A tryptophan set in a loop is the most distinctive residue at this site on the bovine Mth938 domain-containing protein, our target for a 120-residue nanobody. Every structure and binding verdict here comes from computation rather than experiment.

Target sequence: MSSPEIASLSWGQMKVQGSTKIYKDCKVWPGGSRDWDWRETGTEHSPGVQPADVEEVVEKGVQILVIGRGMSEALKVPPSTVEYLKKKGIDVRVLQTEQAVKEYNALATQGIRVGGVFHSTC

Starting nanobody: QWQLVESGGGLVQAGGSLRLSCTASGFTSRNFVMGWYRQTAGNEREWVALIRDDGVAHYADSVKGRFTISRDNAKNTVYLQMNSLKPEDTAVYYCTAARDRSDYDSKLYWGQGTPVTVSS

Predicted structure:
Amino acid sequence: MSSPEIASLSWGQMKVQGSTKIYKDCKVWPGGSRDWDWRETGTEHSPGVQPADVEEVVEKGVQILVIGRGMSEALKVPPSTVEYLKKKGIDVRVLQTEQAVKEYNALATQGIRVGGVFHSTC
Amino acid sequence: QWQLVESGGGLVQAGGSLRLSCTASGFTSRNFVMGWYRQTAGNEREWVALIRDDGVAHYADSVKGRFTISRDNAKNTVYLQMNSLKPEDTAVYYCTAARDRSDYDSKLYWGQGTPVTVSS
Repeated sequence: MSSPEIASLSWGQMKVQGSTKIYKDCKVWPGGSRDWDWRETGTEHSPGVQPADVEEVVEKGVQILVIGRGMSEALKVPPSTVEYLKKKGIDVRVLQTEQAVKEYNALATQGIRVGGVFHSTC
Repeated sequence: QWQLVESGGGLVQAGGSLRLSCTASGFTSRNFVMGWYRQTAGNEREWVALIRDDGVAHYADSVKGRFTISRDNAKNTVYLQMNSLKPEDTAVYYCTAARDRSDYDSKLYWGQGTPVTVSS
């Protein structure tokens, strides 16, 4: 299964190839995507992205995981989450969300098994 | 109700400069992220820059080093200083606003747009 491209990004709206949904926050992996619902894990902008937020994408099997930390970079990514990914052997890229989408799409186009979690507002 | 009004667009030669302004009215707005998008003919709107209430700014790669966003909170106004303009900067420029740090409110308010044309 290949990583779907992110077809568009604007504030609070993301479209992913192969999905009819418009996401505010999304998880993307080789072969799929879905809403990233922060209420499932209790995530807030601070302390930020938890290992539980990325676990589903990790379990789909990825070489690289891109984290889009918001258009204004308000979403923190604590060291514990980075260390969780490193322990799984996953290369993590933490970027402002516009930059994160560009990086993700470049990797997906190269045929790399890339996944991500993206926050499309602040 | 928010209202965003842009001004300062026009025709300029490549290498030139323009300063866009956008004034928000309708109520007091603290903790808003202000920003700019642009749209070229036949394409979707493209993010250009944003600035948080505390003054922290972020830019698209295509404009870094050439454009500067700033704000005057007392006047509810955001500015986009566009230097070293290129023909590819030709677009309609839209002012935007959204509440910062609202986990459940994703609404983006849009101005009506101000056209910018950069001739070679």

Numbering is sequential along each chain, not by antibody convention. Each step mutates the template, meaning the best design so far.

## Step 1: V56->T

The starting nanobody has no reliable placement on the target, so its residues have no assignable contacts. Is V56->T, in CDR2, likely to strengthen binding?

Result: No, it is predicted to weaken it. Swapping a methyl for a hydroxyl leaves the placement unresolved.

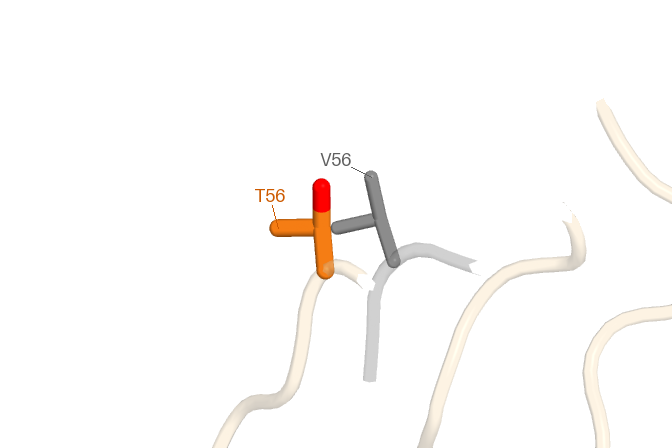
V56->T, with the old side chain gray and the new orange; target residues, blue in other close-ups, are too distant to draw. Here and below, any dashes link polar atoms that lie close in one sampled model; a bond that most other predictions lack is treated as absent in the text.

## Step 2: L50->V, H58->Y, S106->I

If CDR2 took L50->V and H58->Y, and CDR3 took S106->I, would binding suffer?

Result: Yes, predicted binding suffers. Without a dependable structure, the cause is unclear.

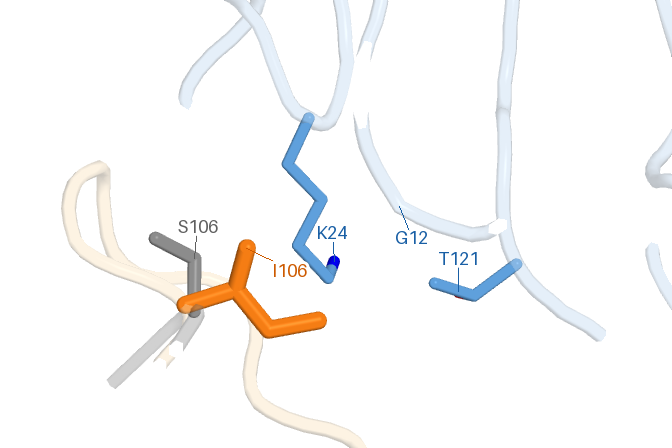
S106->I near target G12, K24 and T121, with the old binder overlaid on the new pose.

## Step 3: V33->W

V33->W puts a large aromatic ring in CDR1. Is it affinity-enhancing, affinity-reducing or neutral?

Result: Neutral, as modelled. The extra bulk settles no binding position, and the template stays.

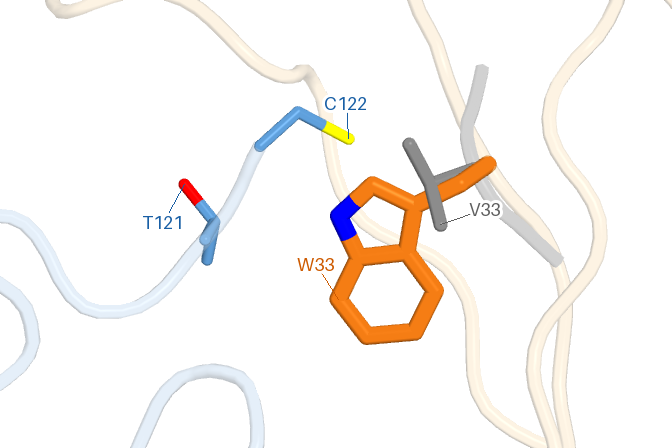
V33->W near target T121 and C122, with the old binder overlaid.

## Step 4: L50->K

Does L50->K, adding positive charge to CDR2, reduce binding?

Result: Yes, it reduces computed binding. There are no trustworthy contacts to explain why.

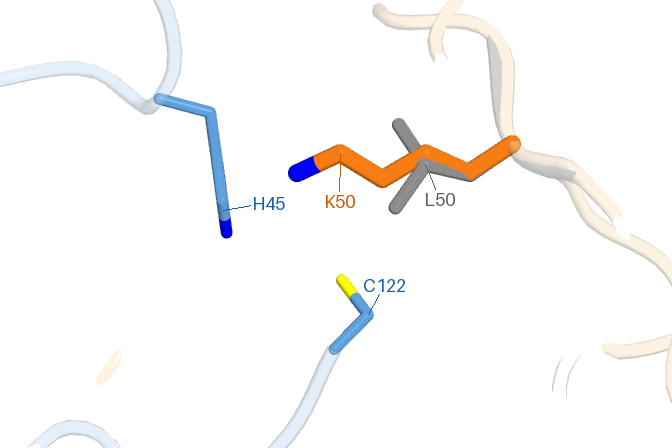
L50->K near target H45 and C122, with the old binder overlaid.

## Step 5: A98->S, K107->D

In CDR3, A98->S adds a hydroxyl and K107->D reverses a charge. How does the interaction change?

Result: The predicted interaction is diminished, and the placement remains uncertain.

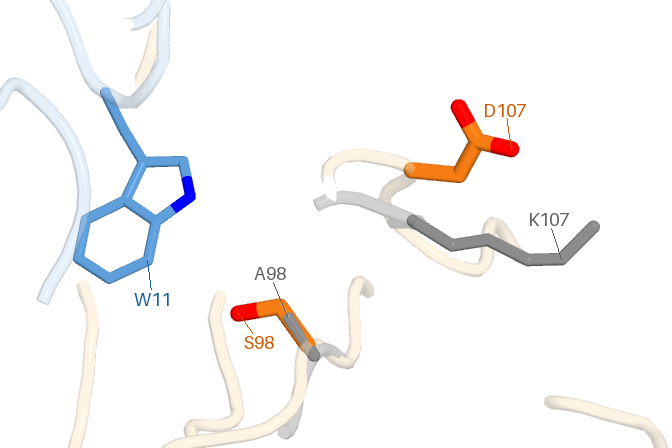
A98->S and K107->D with target W11 and the old binder overlaid.

## Step 6: L50->Y, H58->T

Is the CDR2 pair L50->Y and H58->T deleterious?

Result: Yes, deleterious to modelled binding. Again, no clear binding mode offers a reason.

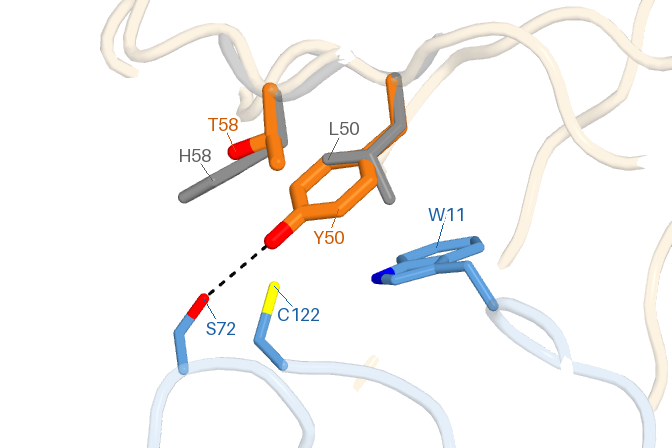
L50->Y and H58->T near target W11, S72 and C122, with the old binder overlaid.

## Step 7: D100->L

D100->L replaces a CDR3 acid with a similarly sized hydrophobic side chain. Is it likely to strengthen binding?

Result: Yes, the predicted gain is large, and this becomes the template. The nanobody now has a credible pose, with L100 grazing target S72, A74 and C122. Such light contact suggests the benefit may come from removing a charge that is costly to bury.

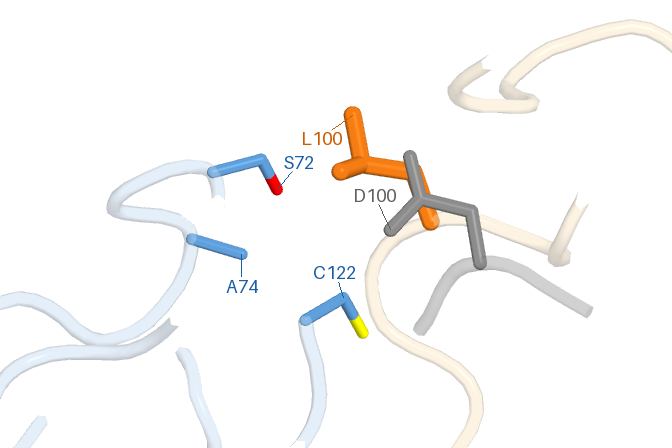
D100->L beside target S72, A74 and C122.

## Step 8: R99->I, L108->Y

In CDR3, R99 brushes target C122 and L108 rests against target W11. Would binding suffer with R99->I and L108->Y?

Result: Yes, predicted binding suffers badly. Y108 still meets W11, but I99 has no consistent partner and the pose shifts. Despite new contacts elsewhere, binder R52 loses its hydrogen bond to the target S72 backbone, and binder D61 its salt bridge to target K102. Those losses may outweigh the gains.

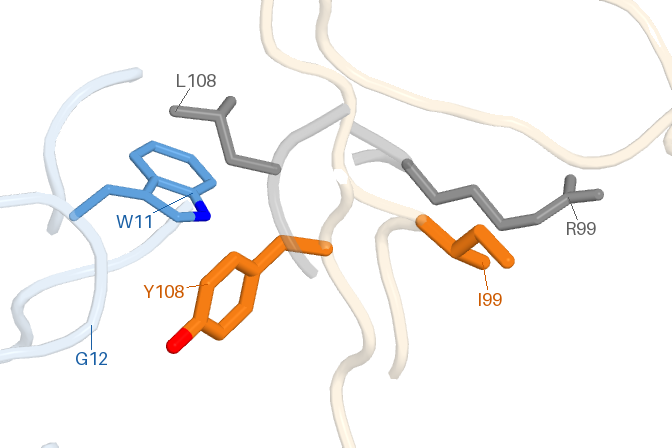
L108->Y and R99->I with target W11 and G12.

## Step 9: H58->K, S106->V

Binder H58 lies against target S72 and E73. Binder S106 touches target T121 and hydrogen-bonds through its backbone to target W11. Are H58->K and S106->V together enhancing, reducing or neutral for affinity?

Result: Neutral in the prediction, so the template stays. K58 adds a salt bridge with target E73 and contact with Q96, while V106 keeps the backbone bond but loses T121. Binder R52 also ends up near the like-charged target R69, so gains and costs may cancel.

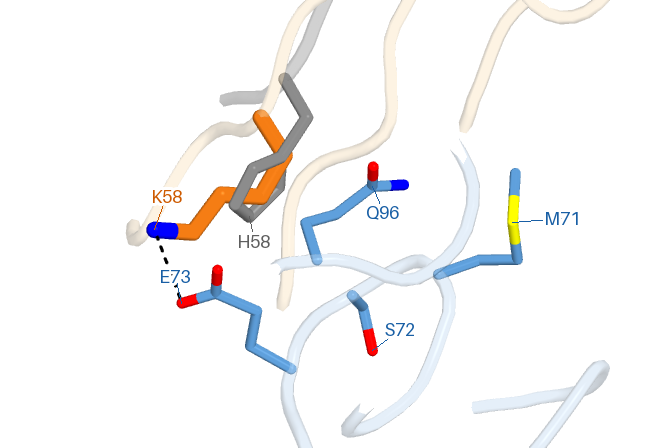
H58->K beside target M71, S72, E73 and Q96.

## Step 10: L50->F, R52->Y, L108->G

Binder L50 contacts target M71, R52 bonds to the target S72 backbone, and L108 leans on target W11. Do L50->F, R52->Y and L108->G reduce binding?

Result: Yes, computed binding falls sharply, and no reliable pose survives. Two new rings may crowd CDR2 while glycine removes packing against W11, but these effects cannot be separated.

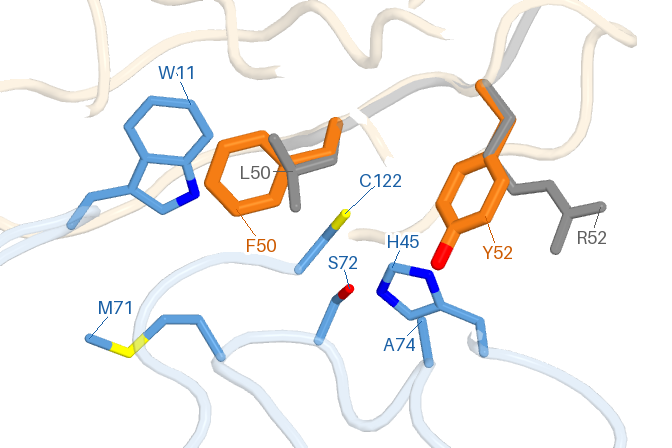
L50->F and R52->Y near target W11, M71, S72 and C122, with the old binder overlaid.

## Step 11: R52->N, R99->W, R101->Q

Binder R52 holds target S72, while CDR3's R99 skims target C122 and R101 rests on target H45. How do R52->N, R99->W and R101->Q alter the interaction?

Result: The modelled interaction is greatly diminished. N52 only grazes S72, and W99 still skims C122. A backbone hydrogen bond from Q101 to H45 and new contacts from binder Y104 do not compensate. Losing R52's bond is a plausible cause, though three positive charges also disappear.

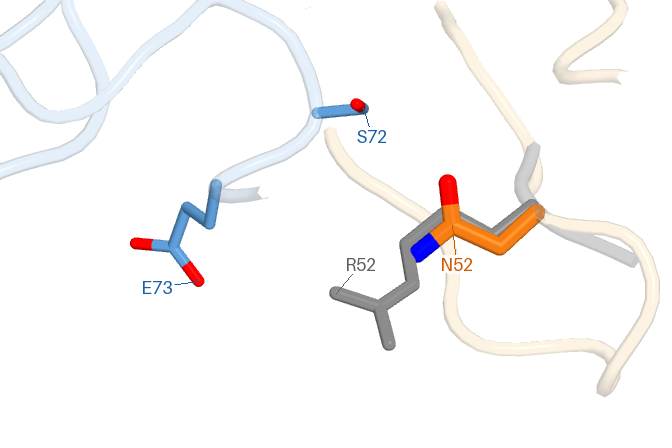
R52->N beside target S72 and E73.

## Step 12: H58->Y, S102->T

Binder H58 sits against target S72 and E73, and CDR3's S102 lightly touches target H45 and C122. Are H58->Y and S102->T deleterious?

Result: No, they are predicted to be slightly advantageous, and both enter the template. Y58 hydrogen-bonds to target E73 and the S72 backbone and reaches Q96, while T102 just brushes H45. The larger ring may fit better, although neither mutation is tested alone.

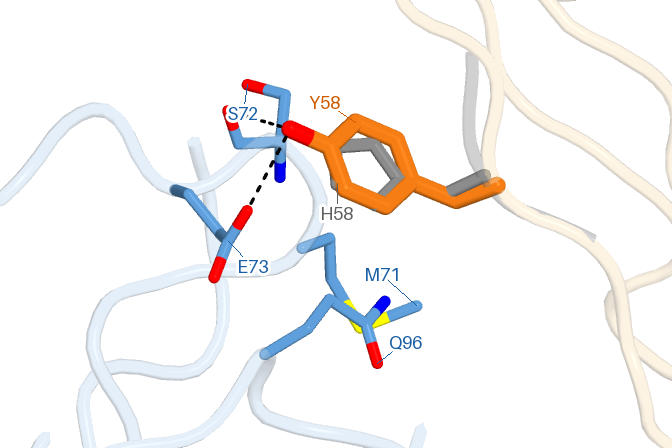
H58->Y beside target M71, S72, E73 and Q96.

## Step 13: R99->E

Binder R99 makes only glancing contact with target C122. Is the charge reversal R99->E likely to strengthen binding?

Result: No, it is expected to weaken it. E99 touches C122 just as lightly. Some packing is gained elsewhere, but binder D61 loses a hydrogen bond to target Q99 and binder S106 leaves target T121, so the cost may be indirect.

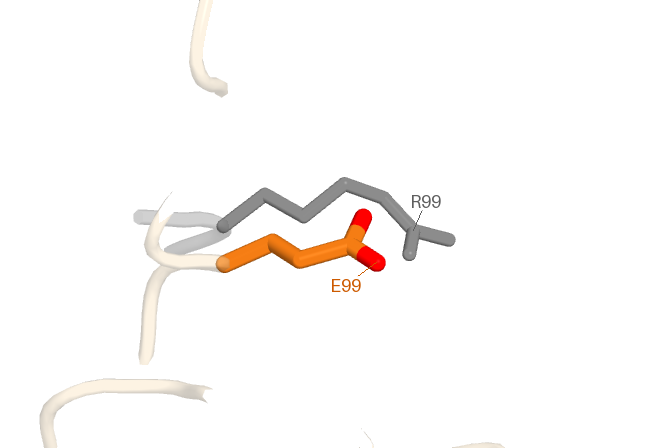
R99->E, with no target residue near enough to draw.

## Step 14: N31->L, Y58->F, R99->E

CDR1's N31 has no lasting target contact, binder Y58 hydrogen-bonds to target S72 and E73, and R99 grazes target C122. Would binding suffer with N31->L, Y58->F and R99->E?

Result: No, predicted binding improves, and all three join the template. F58 gives up the hydrogen bonds but stays against target S72, E73 and Q96. L31 finds no steady partner, and E99 still grazes C122. However, binder F32 now nestles against target A74 and C122, and binder L100 against target H45.

Since R99->E alone is unfavorable, the gain probably depends on one or both of its companions, perhaps through repositioning of the loops.

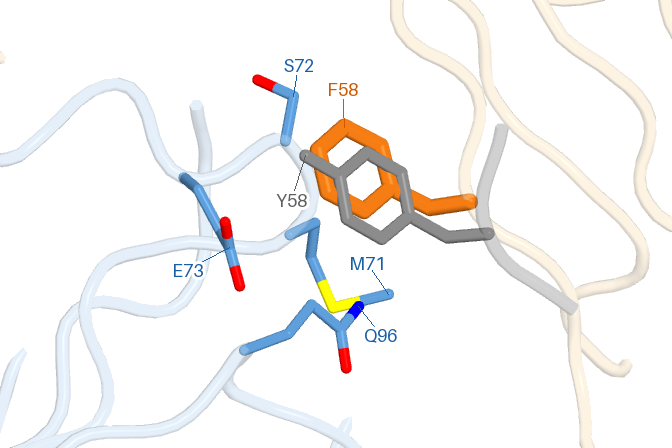
Y58->F beside target M71, S72, E73 and Q96.

## Step 15: V33->T, L108->M

Binder V33 skims target W11 and S72, and binder L108 lies on W11. Is combining V33->T with L108->M affinity-enhancing, affinity-reducing or neutral?

Result: Neutral, as computed, so neither is kept. T33 hydrogen-bonds to S72, M108 preserves the W11 packing, and binder Y104 gains bonds to target D25 and the W36 backbone. The new bonds may only repay the cost of displacing water.

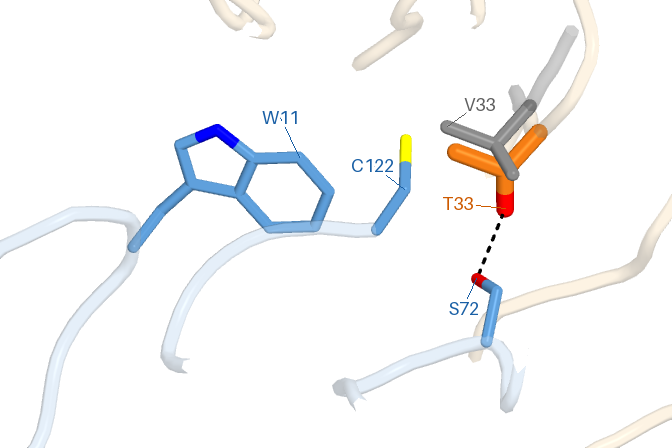
V33->T beside target W11, S72 and C122.

## What this target wants

The best design comes from step 14 and carries N31->L, H58->F, R99->E, D100->L and S102->T. It has a confidently modelled interface and far better predicted binding than the start.

Final sequence: QWQLVESGGGLVQAGGSLRLSCTASGFTSRLFVMGWYRQTAGNEREWVALIRDDGVAFYADSVKGRFTISRDNAKNTVYLQMNSLKPEDTAVYYCTAAELRTDYDSKLYWGQGTPVTVSS

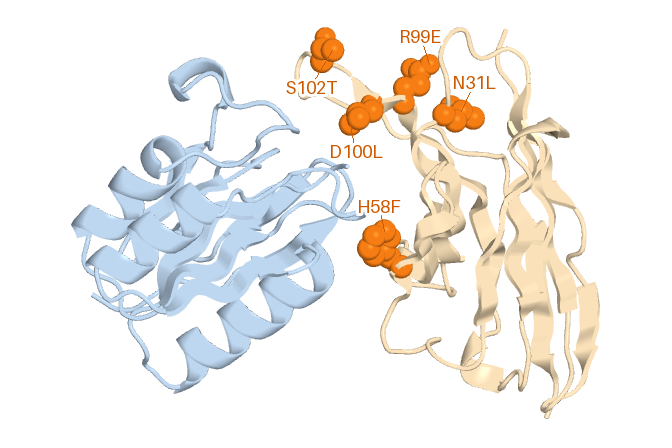
The final complex, with the target pale blue, the binder pale orange and mutated side chains as orange spheres.

The predictions favor hydrophobic packing across the target's loops. Binder A98 and L108 meet target W11, binder L50 and framework W47 meet target M71, and binder F32 and L100 meet target C122. Leucine in place of aspartate at 100 is the clearest single gain. Binder position 58 suits an aromatic ring against target S72, E73 and Q96, with no hydroxyl required.

Polar anchors complete the modelled interface. Binder R52 bonds to the target S72 backbone, and framework D61 pairs with target Q99 and K102. The backbones of binder Y104 and S106 bond to target K24 and W11 respectively, and Y104 also rests on target W38 and R39.

The predictions argue against an acid at binder position 100 and against disturbing R52, whose bond is missing in every large setback, though always amid several mutations. No variant replacing L50 improves, and extra hydrogen bonds or salt bridges do not guarantee better predicted binding.